The target was 3-deoxy-D-manno-octulosonate 8-phosphate phosphatase, YrbI family, from Porphyromonadaceae.

Target sequence, possibly one domain of the protein: MSSIPFDLSKIRAFVLDMDGVVSATVSPIGPDGMPMRTVNVKDGYAMQYAVKQGYTLAVISGGASEAMTQRFHQLGAKHVYMRVSDKAAQLDILCQEAGITPDQIAYIGDDIPDIPIMKLVALPCAPADAAPEVKSIATYISLCDGGYGVVRDVIEQTLRANGQWSLSAGFGW

Starting minibinder sequence: SRLIEELERQIRAVNRNRLRAREVYRRREEEARAAGASEEEVRRIWLEGIAVSMQFIDQLERLNNQRFAAKEELEAAQ

The two are predicted to dock like this:
Amino acid sequence: MSSIPFDLSKIRAFVLDMDGVVSATVSPIGPDGMPMRTVNVKDGYAMQYAVKQGYTLAVISGGASEAMTQRFHQLGAKHVYMRVSDKAAQLDILCQEAGITPDQIAYIGDDIPDIPIMKLVALPCAPADAAPEVKSIATYISLCDGGYGVVRDVIEQTLRANGQWSLSAGFGW
Amino acid sequence: SRLIEELERQIRAVNRNRLRAREVYRRREEEARAAGASEEEVRRIWLEGIAVSMQFIDQLERLNNQRFAAKEELEAAQ
Repeated sequence: MSSIPFDLSKIRAFVLDMDGVVSATVSPIGPDGMPMRTVNVKDGYAMQYAVKQGYTLAVISGGASEAMTQRFHQLGAKHVYMRVSDKAAQLDILCQEAGITPDQIAYIGDDIPDIPIMKLVALPCAPADAAPEVKSIATYISLCDGGYGVVRDVIEQTLRANGQWSLSAGFGW
Repeated sequence: SRLIEELERQIRAVNRNRLRAREVYRRREEEARAAGASEEEVRRIWLEGIAVSMQFIDQLERLNNQRFAAKEELEAAQ
């Protein structure tokens, strides 16, 4: 088991890239010419559970998907930003809107556009199949590939460390 | 179990060294900027740091593969 080498009591927010993190790095192209993005139901459980425990859940993506936006909202993500070209600038907006600071954020990113935002947050994380440059600046490198459990890996470890991962809270799922 | 525990200890040690190296290169970038280094010079330090990090990351991958193999052998023997 790979442990996150960070004081997880400081984390109050999970900020996620979409492609290569929440969704798999490889996706088929749909009839409309857009990626048919994947969903991971175990990640989804963890995302919704974190929101129920009072954590901020946000998505910052350079891509766009109405379907994925709706899913993130259904999971309780209040802050879903699509078509973002400057993720570091978007982080500043998120912090103002959510009342959080970078010192409270775990960010999961997988590719070059994630580097500026990863340098700003307290806990930069990367999936196993992230770009070398991204893994090089990550505090935590998950054993899970993007779309295959990295989101739940980070969330579950954080909530367990804070005594917030319990079966009773999941009963009403 | 002793082999798995030893591999896990080695993984933690390599990861600590990776993070120490990351801090060394972060500091070298800061010092270079304070000394008036060009963005090209700072980029060279950053690329050097990536190369060092990847050596540790490659080592972590090898150790994790050995740990998975050891866990599979233990499970098969039960």

Nothing was assayed, and all structures and effects on binding are model predictions.

## Mutant 1

With the starting design as the reference, the binder's first helix received R to E at position 18 and L to H at position 19. R18 had hydrogen-bonded to the backbone of target K135, A138 and T139 and rested on I141, while L19 lay against target P5 and T139. Predicted affinity was much lower. The binder could not be placed reliably. Glutamate cannot donate hydrogen bonds to backbone carbonyls as arginine does, and histidine is more polar than leucine, so either mutation could have been responsible.

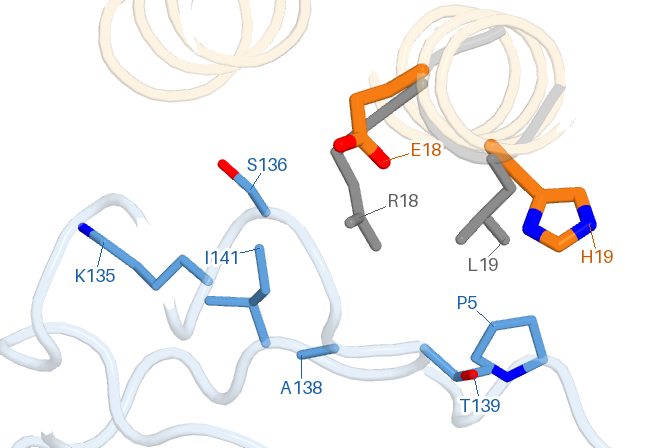
R to E at position 18 and L to H at position 19, laid onto the reference pose near target P5, K135, A138, T139 and I141, with old side chains gray, new ones orange and target residues blue. Only one of the repeated predictions is pictured each time, with dashes for its possible hydrogen bonds; some don't hold up in repeat predictions, and the text doesn't count them.

## Mutant 2

L to H at position 19 was paired with F to M at position 68. L19 had contacted target P5 and T139, whereas F68 had no stable partner. This mutant was expected to be a much weaker binder. H19 kept only P5, and M68 stayed unengaged. Binder R18 and R22 lost their backbone hydrogen bonds to target T139 and A138, respectively, and binder W46 left target E133. Histidine probably fitted poorly beside the arginines, although an indirect effect of M68 was not excluded.

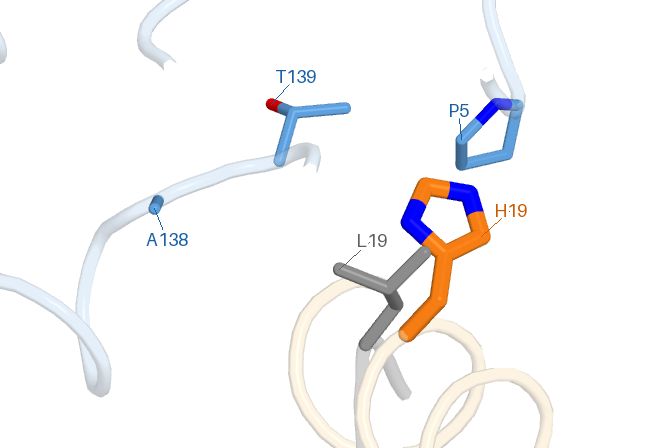
L to H at position 19, with target P5, A138 and T139.

## Mutant 3

The second helix received I to E at position 57 and N to W at position 64. I57 had rested against target K135 and I141, and N64 had only grazed target L143. Predicted affinity decreased sharply, and no dependable binding mode emerged. A carboxylate may have been unsuited to the nonpolar surface of I141 and the lysine's carbon chain, though tryptophan's bulk could also have interfered.

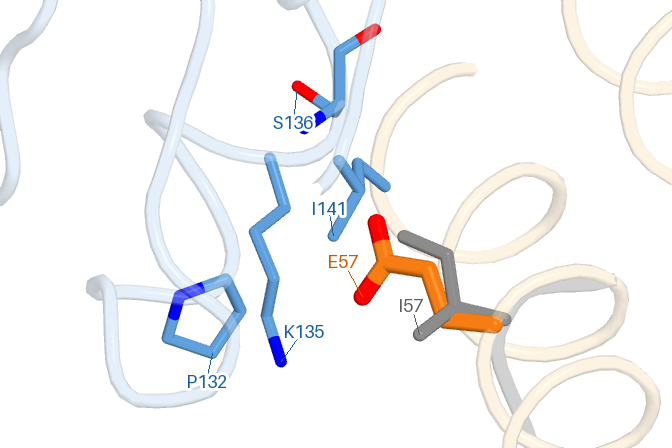
I to E at position 57, with target P132, K135, S136 and I141.

## Mutant 4

The single mutation was N to T at position 15, where asparagine had brushed target P5. It was predicted to be beneficial, and this mutant became the reference. T15 made fuller contact with P5, probably because threonine's methyl group suited the nonpolar proline ring better than an amide did.

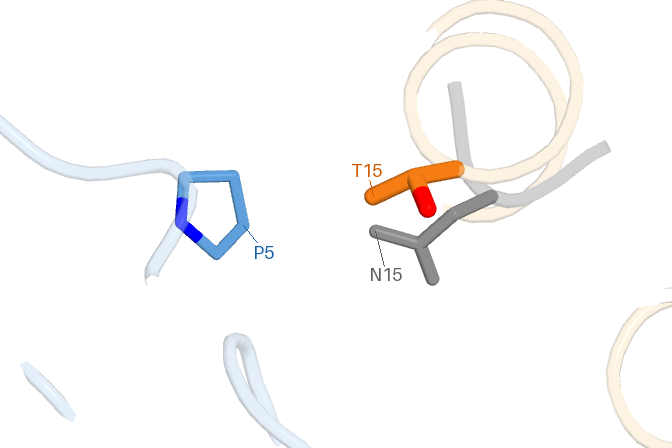
N to T at position 15, with target P5.

## Mutant 5

This mutant combined W to F at position 46 with S to A at position 53, residues that had contacted target E133 and S136, respectively. Predicted affinity was higher, and both mutations entered the reference. Each new residue kept its partner. Binder E29 gained a salt bridge to target K119, while binder R18 lost its hydrogen bond to the target K135 backbone. Smaller, less polar side chains may have let the binder settle better against this target helix, but their contributions were not separated.

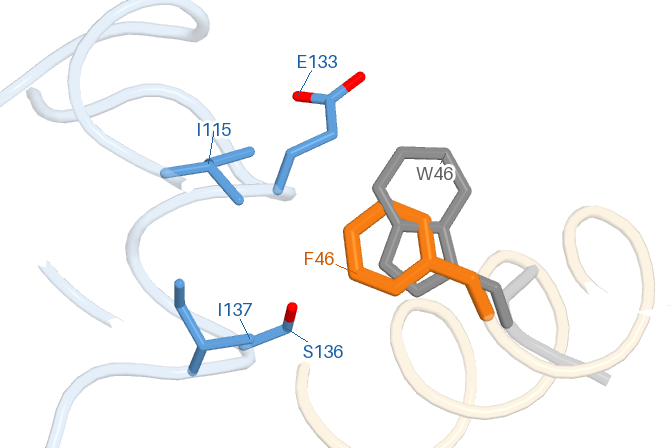
W to F at position 46, with target I115, E133, S136 and I137.

## Mutant 6

T to L at position 15 and F to V at position 46 replaced the residues touching target P5 and E133, respectively. The result was a far poorer predicted binder. L15 only skimmed target S3, and V46 had no lasting partner. Binder R18 also left target I141, and the salt bridge from binder E29 to target K119 disappeared. Valine was probably too short to replace an aromatic ring, and leucine may have been too large beside P5.

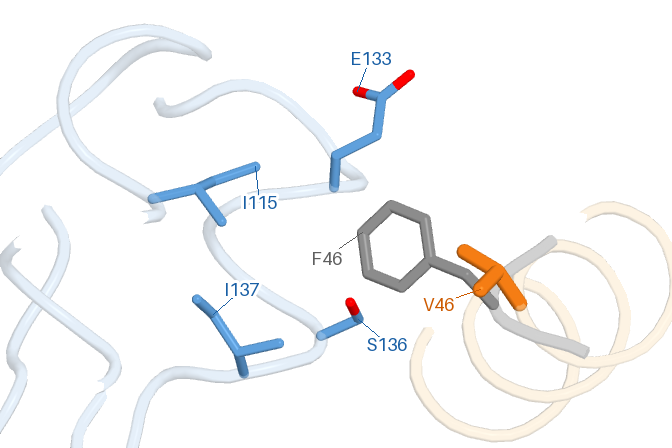
F to V at position 46, with target I115, E133, S136 and I137.

## Mutant 7

The mutations were L to V at position 19 and A to D at position 53. L19 had lain against target P5 and T139, and A53 against target S136. Together they were predicted to be strongly deleterious. The modelled placement became uncertain. Valine may have lacked the reach to span both partners, while aspartate would have brought a charge into a close contact.

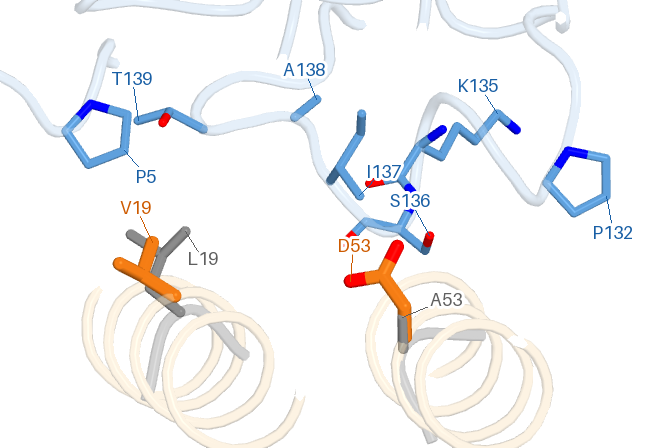
L to V at position 19 and A to D at position 53, laid onto the reference pose near target P5, S136 and T139.

## Mutant 8

R to S at position 22 accompanied F to P at position 46. R22 had rested on target I137 and hydrogen-bonded to T139 and the backbone of I137 and A138, while F46 contacted target E133. Predicted affinity fell steeply, with no well-defined complex. Serine was probably too short to maintain the hydrogen bonds, and proline both removed the aromatic ring and risked distorting the second helix.

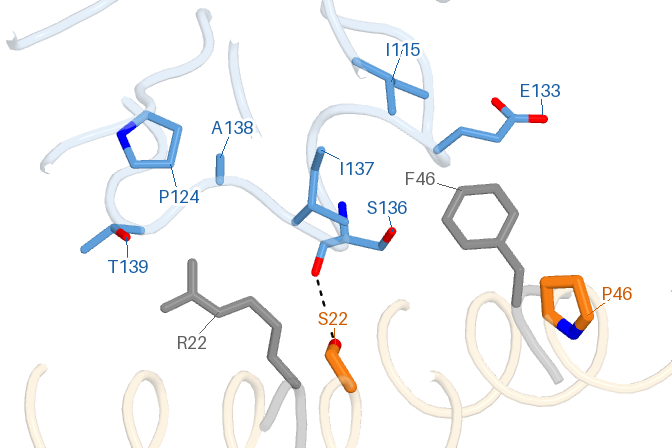
R to S at position 22 and F to P at position 46, with target E133, I137, A138 and T139.

## Mutant 9

L to M at position 19 was combined with E to D at position 29. L19 had touched target P5 and T139, and E29 had formed a salt bridge with target K119. A weaker binder was expected. M19 retained T139 but lost P5, and D29 made no persistent contact. Unbranched methionine seemed a less complete fit than leucine, and aspartate, one carbon shorter than glutamate, probably fell short of the lysine.

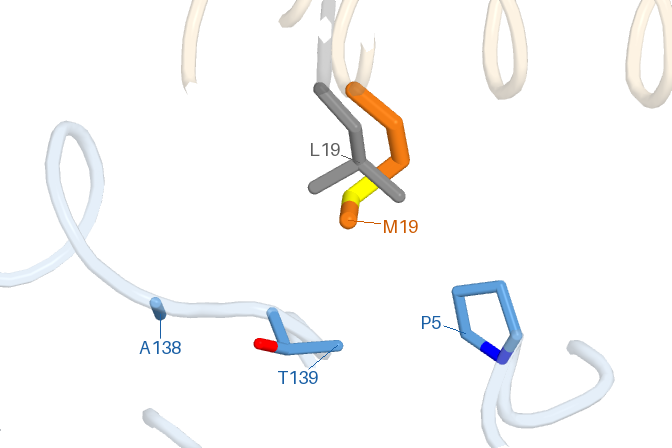
L to M at position 19, with target P5, A138 and T139.

## Mutant 10

E to R at position 72 altered a residue with no regular target contact. The mutation was predicted to be neutral and was not retained. R72 also stayed clear of the target, which probably explained why reversing the charge mattered so little.

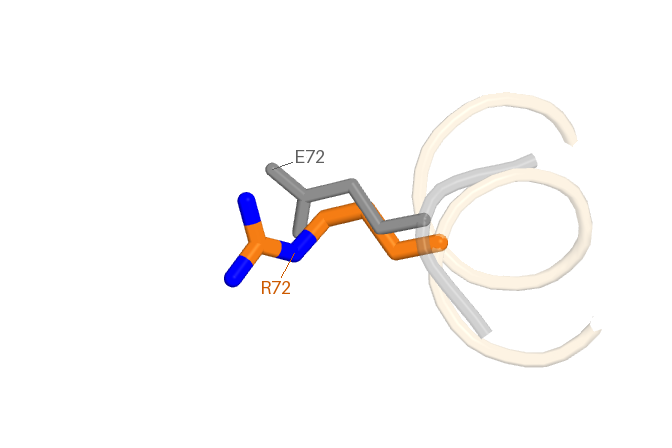
E to R at position 72, with no target residue close enough to be drawn.

## Mutant 11

This mutant carried R to S at position 18 and A to L at position 53. R18 had hydrogen-bonded to the backbone of target A138 and T139 and contacted I141, while A53 sat against target S136. Predicted affinity was far lower, and the binder's position was unresolved. Serine would have lacked arginine's reach, and leucine may have crowded S136. Either could have sufficed.

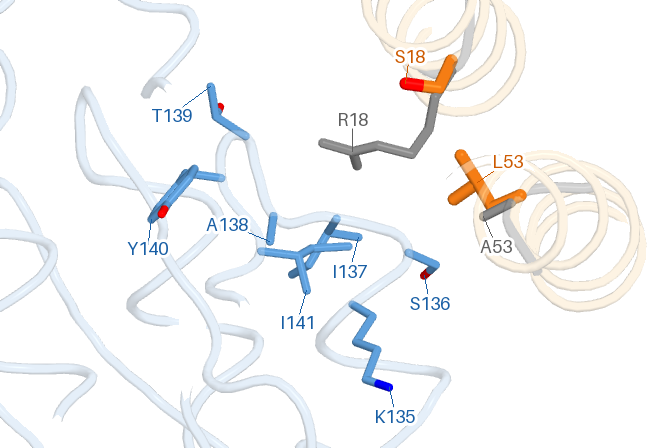
R to S at position 18 and A to L at position 53, laid onto the reference pose near target S136, A138, T139 and I141.

## Mutant 12

The only mutation was I to H at position 50, which in the reference contacted target P132, E133 and S136. It was predicted to be highly deleterious. The binder shifted, H50 had no consistent partner, and binder R18 lost target I141. A flat, polar ring apparently could not replace a branched aliphatic side chain against this helix.

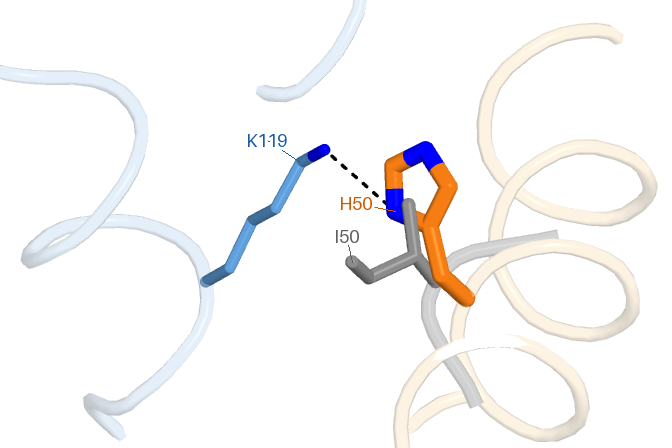
I to H at position 50, with the old binder laid onto the new pose and target K119 drawn.

## Mutant 13

Q to G at position 55 removed a side chain that had not engaged the target. Predicted affinity was essentially unchanged, and the reference was kept. G55 made no regular contact either. Glycine tends to destabilize helices, but no such cost was evident in the prediction.

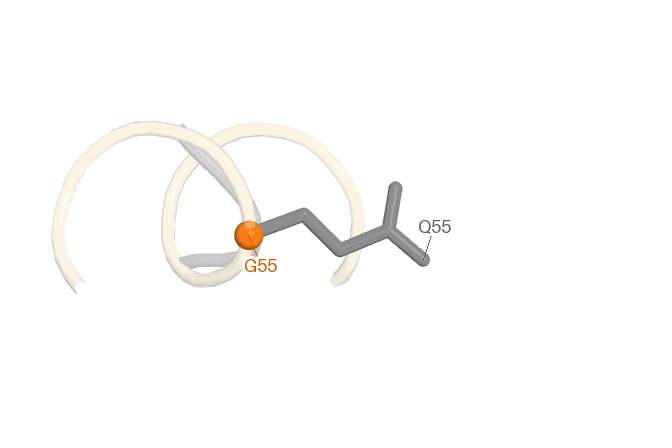
Q to G at position 55, with no target residue near enough to be shown.

## Mutant 14

E to K at position 29 was made with I to M at position 50. E29 had paired with target K119, and I50 had covered target P132, E133 and S136. The mutant was a much poorer predicted binder, and it could not be positioned with confidence. K29 would have replaced attraction to K119 with repulsion, and the longer, flexible methionine may have fitted badly at position 50.

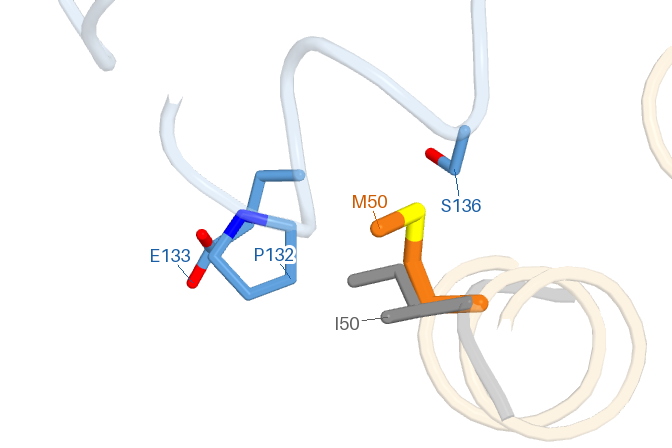
I to M at position 50, laid onto the reference pose near target P132, E133 and S136.

## Mutant 15

The mutations were E to D at position 23 and I to V at position 50. E23 had no stable target partner, whereas I50 contacted target P132, E133 and S136. Predicted affinity increased, and both were carried into the reference. V50 kept all three partners and D23 remained unengaged, while binder R22 lost its hydrogen bond to the target A138 backbone. Valine may have fitted more comfortably while preserving the branched shape, but it was not tested alone, and the contacts did not explain the gain.

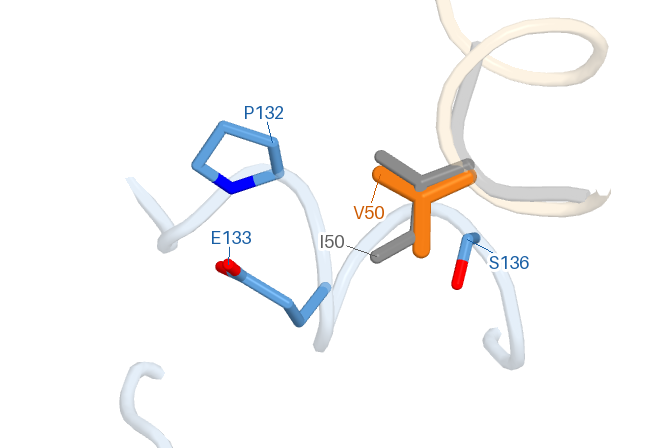
I to V at position 50, with target P132, E133 and S136.

## Mutant 16

V to I at position 50 was paired with A to Y at position 53. V50 had touched target P132, E133 and S136, and A53 had also touched S136. A far weaker binder was expected, and no reliable arrangement was found. Because isoleucine had been accommodated earlier, the likelier cause was tyrosine's bulk at a position where only serine and alanine had been seen to fit.

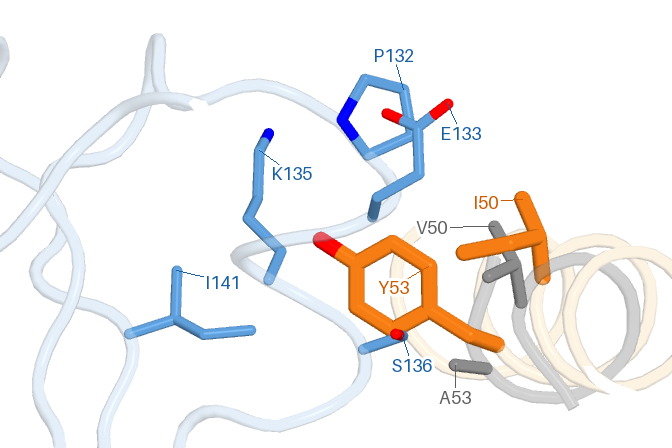
V to I at position 50 and A to Y at position 53, with target P132, E133, K135, S136 and I141.

## Mutant 17

R to E at position 26 replaced an arginine that lay against target K119 and hydrogen-bonded to its backbone. Predicted affinity stayed about the same, and the mutation was not adopted. E26 had no persistent partner, suggesting that these contacts contributed little overall.

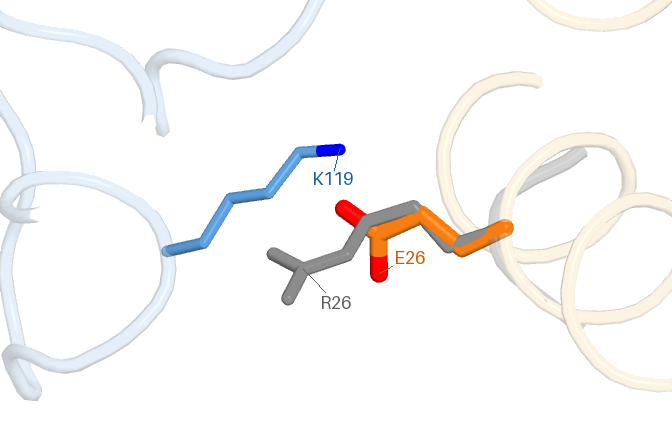
R to E at position 26, with target K119.

## Final design

Mutant 15 was the best design, with a confidently modelled interface and much higher predicted affinity than the start. It carried N to T at position 15, E to D at position 23, W to F at position 46, I to V at position 50 and S to A at position 53.

Final sequence: SRLIEELERQIRAVTRNRLRARDVYRRREEEARAAGASEEEVRRIFLEGVAVAMQFIDQLERLNNQRFAAKEELEAAQ

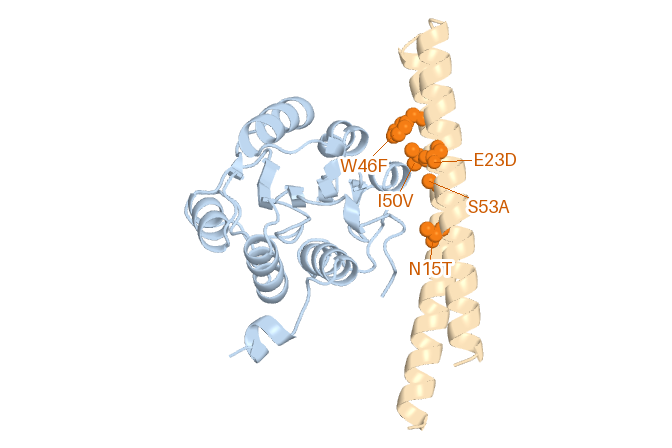
The final complex, with the target pale blue, the binder pale orange and side chains that differ from the start as orange spheres.

## What the predictions favored

On the binder's first helix, the predictions favored arginines at positions 18 and 22, donating hydrogen bonds to the target backbone from I137 to T139 and resting on I141 and I137. Threonine at 15 and leucine at 19 suited target P5, and glutamate at 29 supplied the length and charge to pair with target K119.

On the second helix, they favored nonpolar side chains of matched size: phenylalanine at 46 against target E133, valine at 50 against P132, E133 and S136, alanine at 53 against S136, and isoleucine at 57 against K135 and I141. Binder M54, which contacted target P132, was never varied. Binder positions 26, 55 and 72 tolerated the substitutions tried.

The predictions argued most directly against histidine at binder position 50. Evidence from paired mutations also disfavored removing R18 or R22, replacing L19 or E29, and placing leucine at 15, valine or proline at 46, methionine at 50, a bulky or charged residue at 53, or an acid at 57.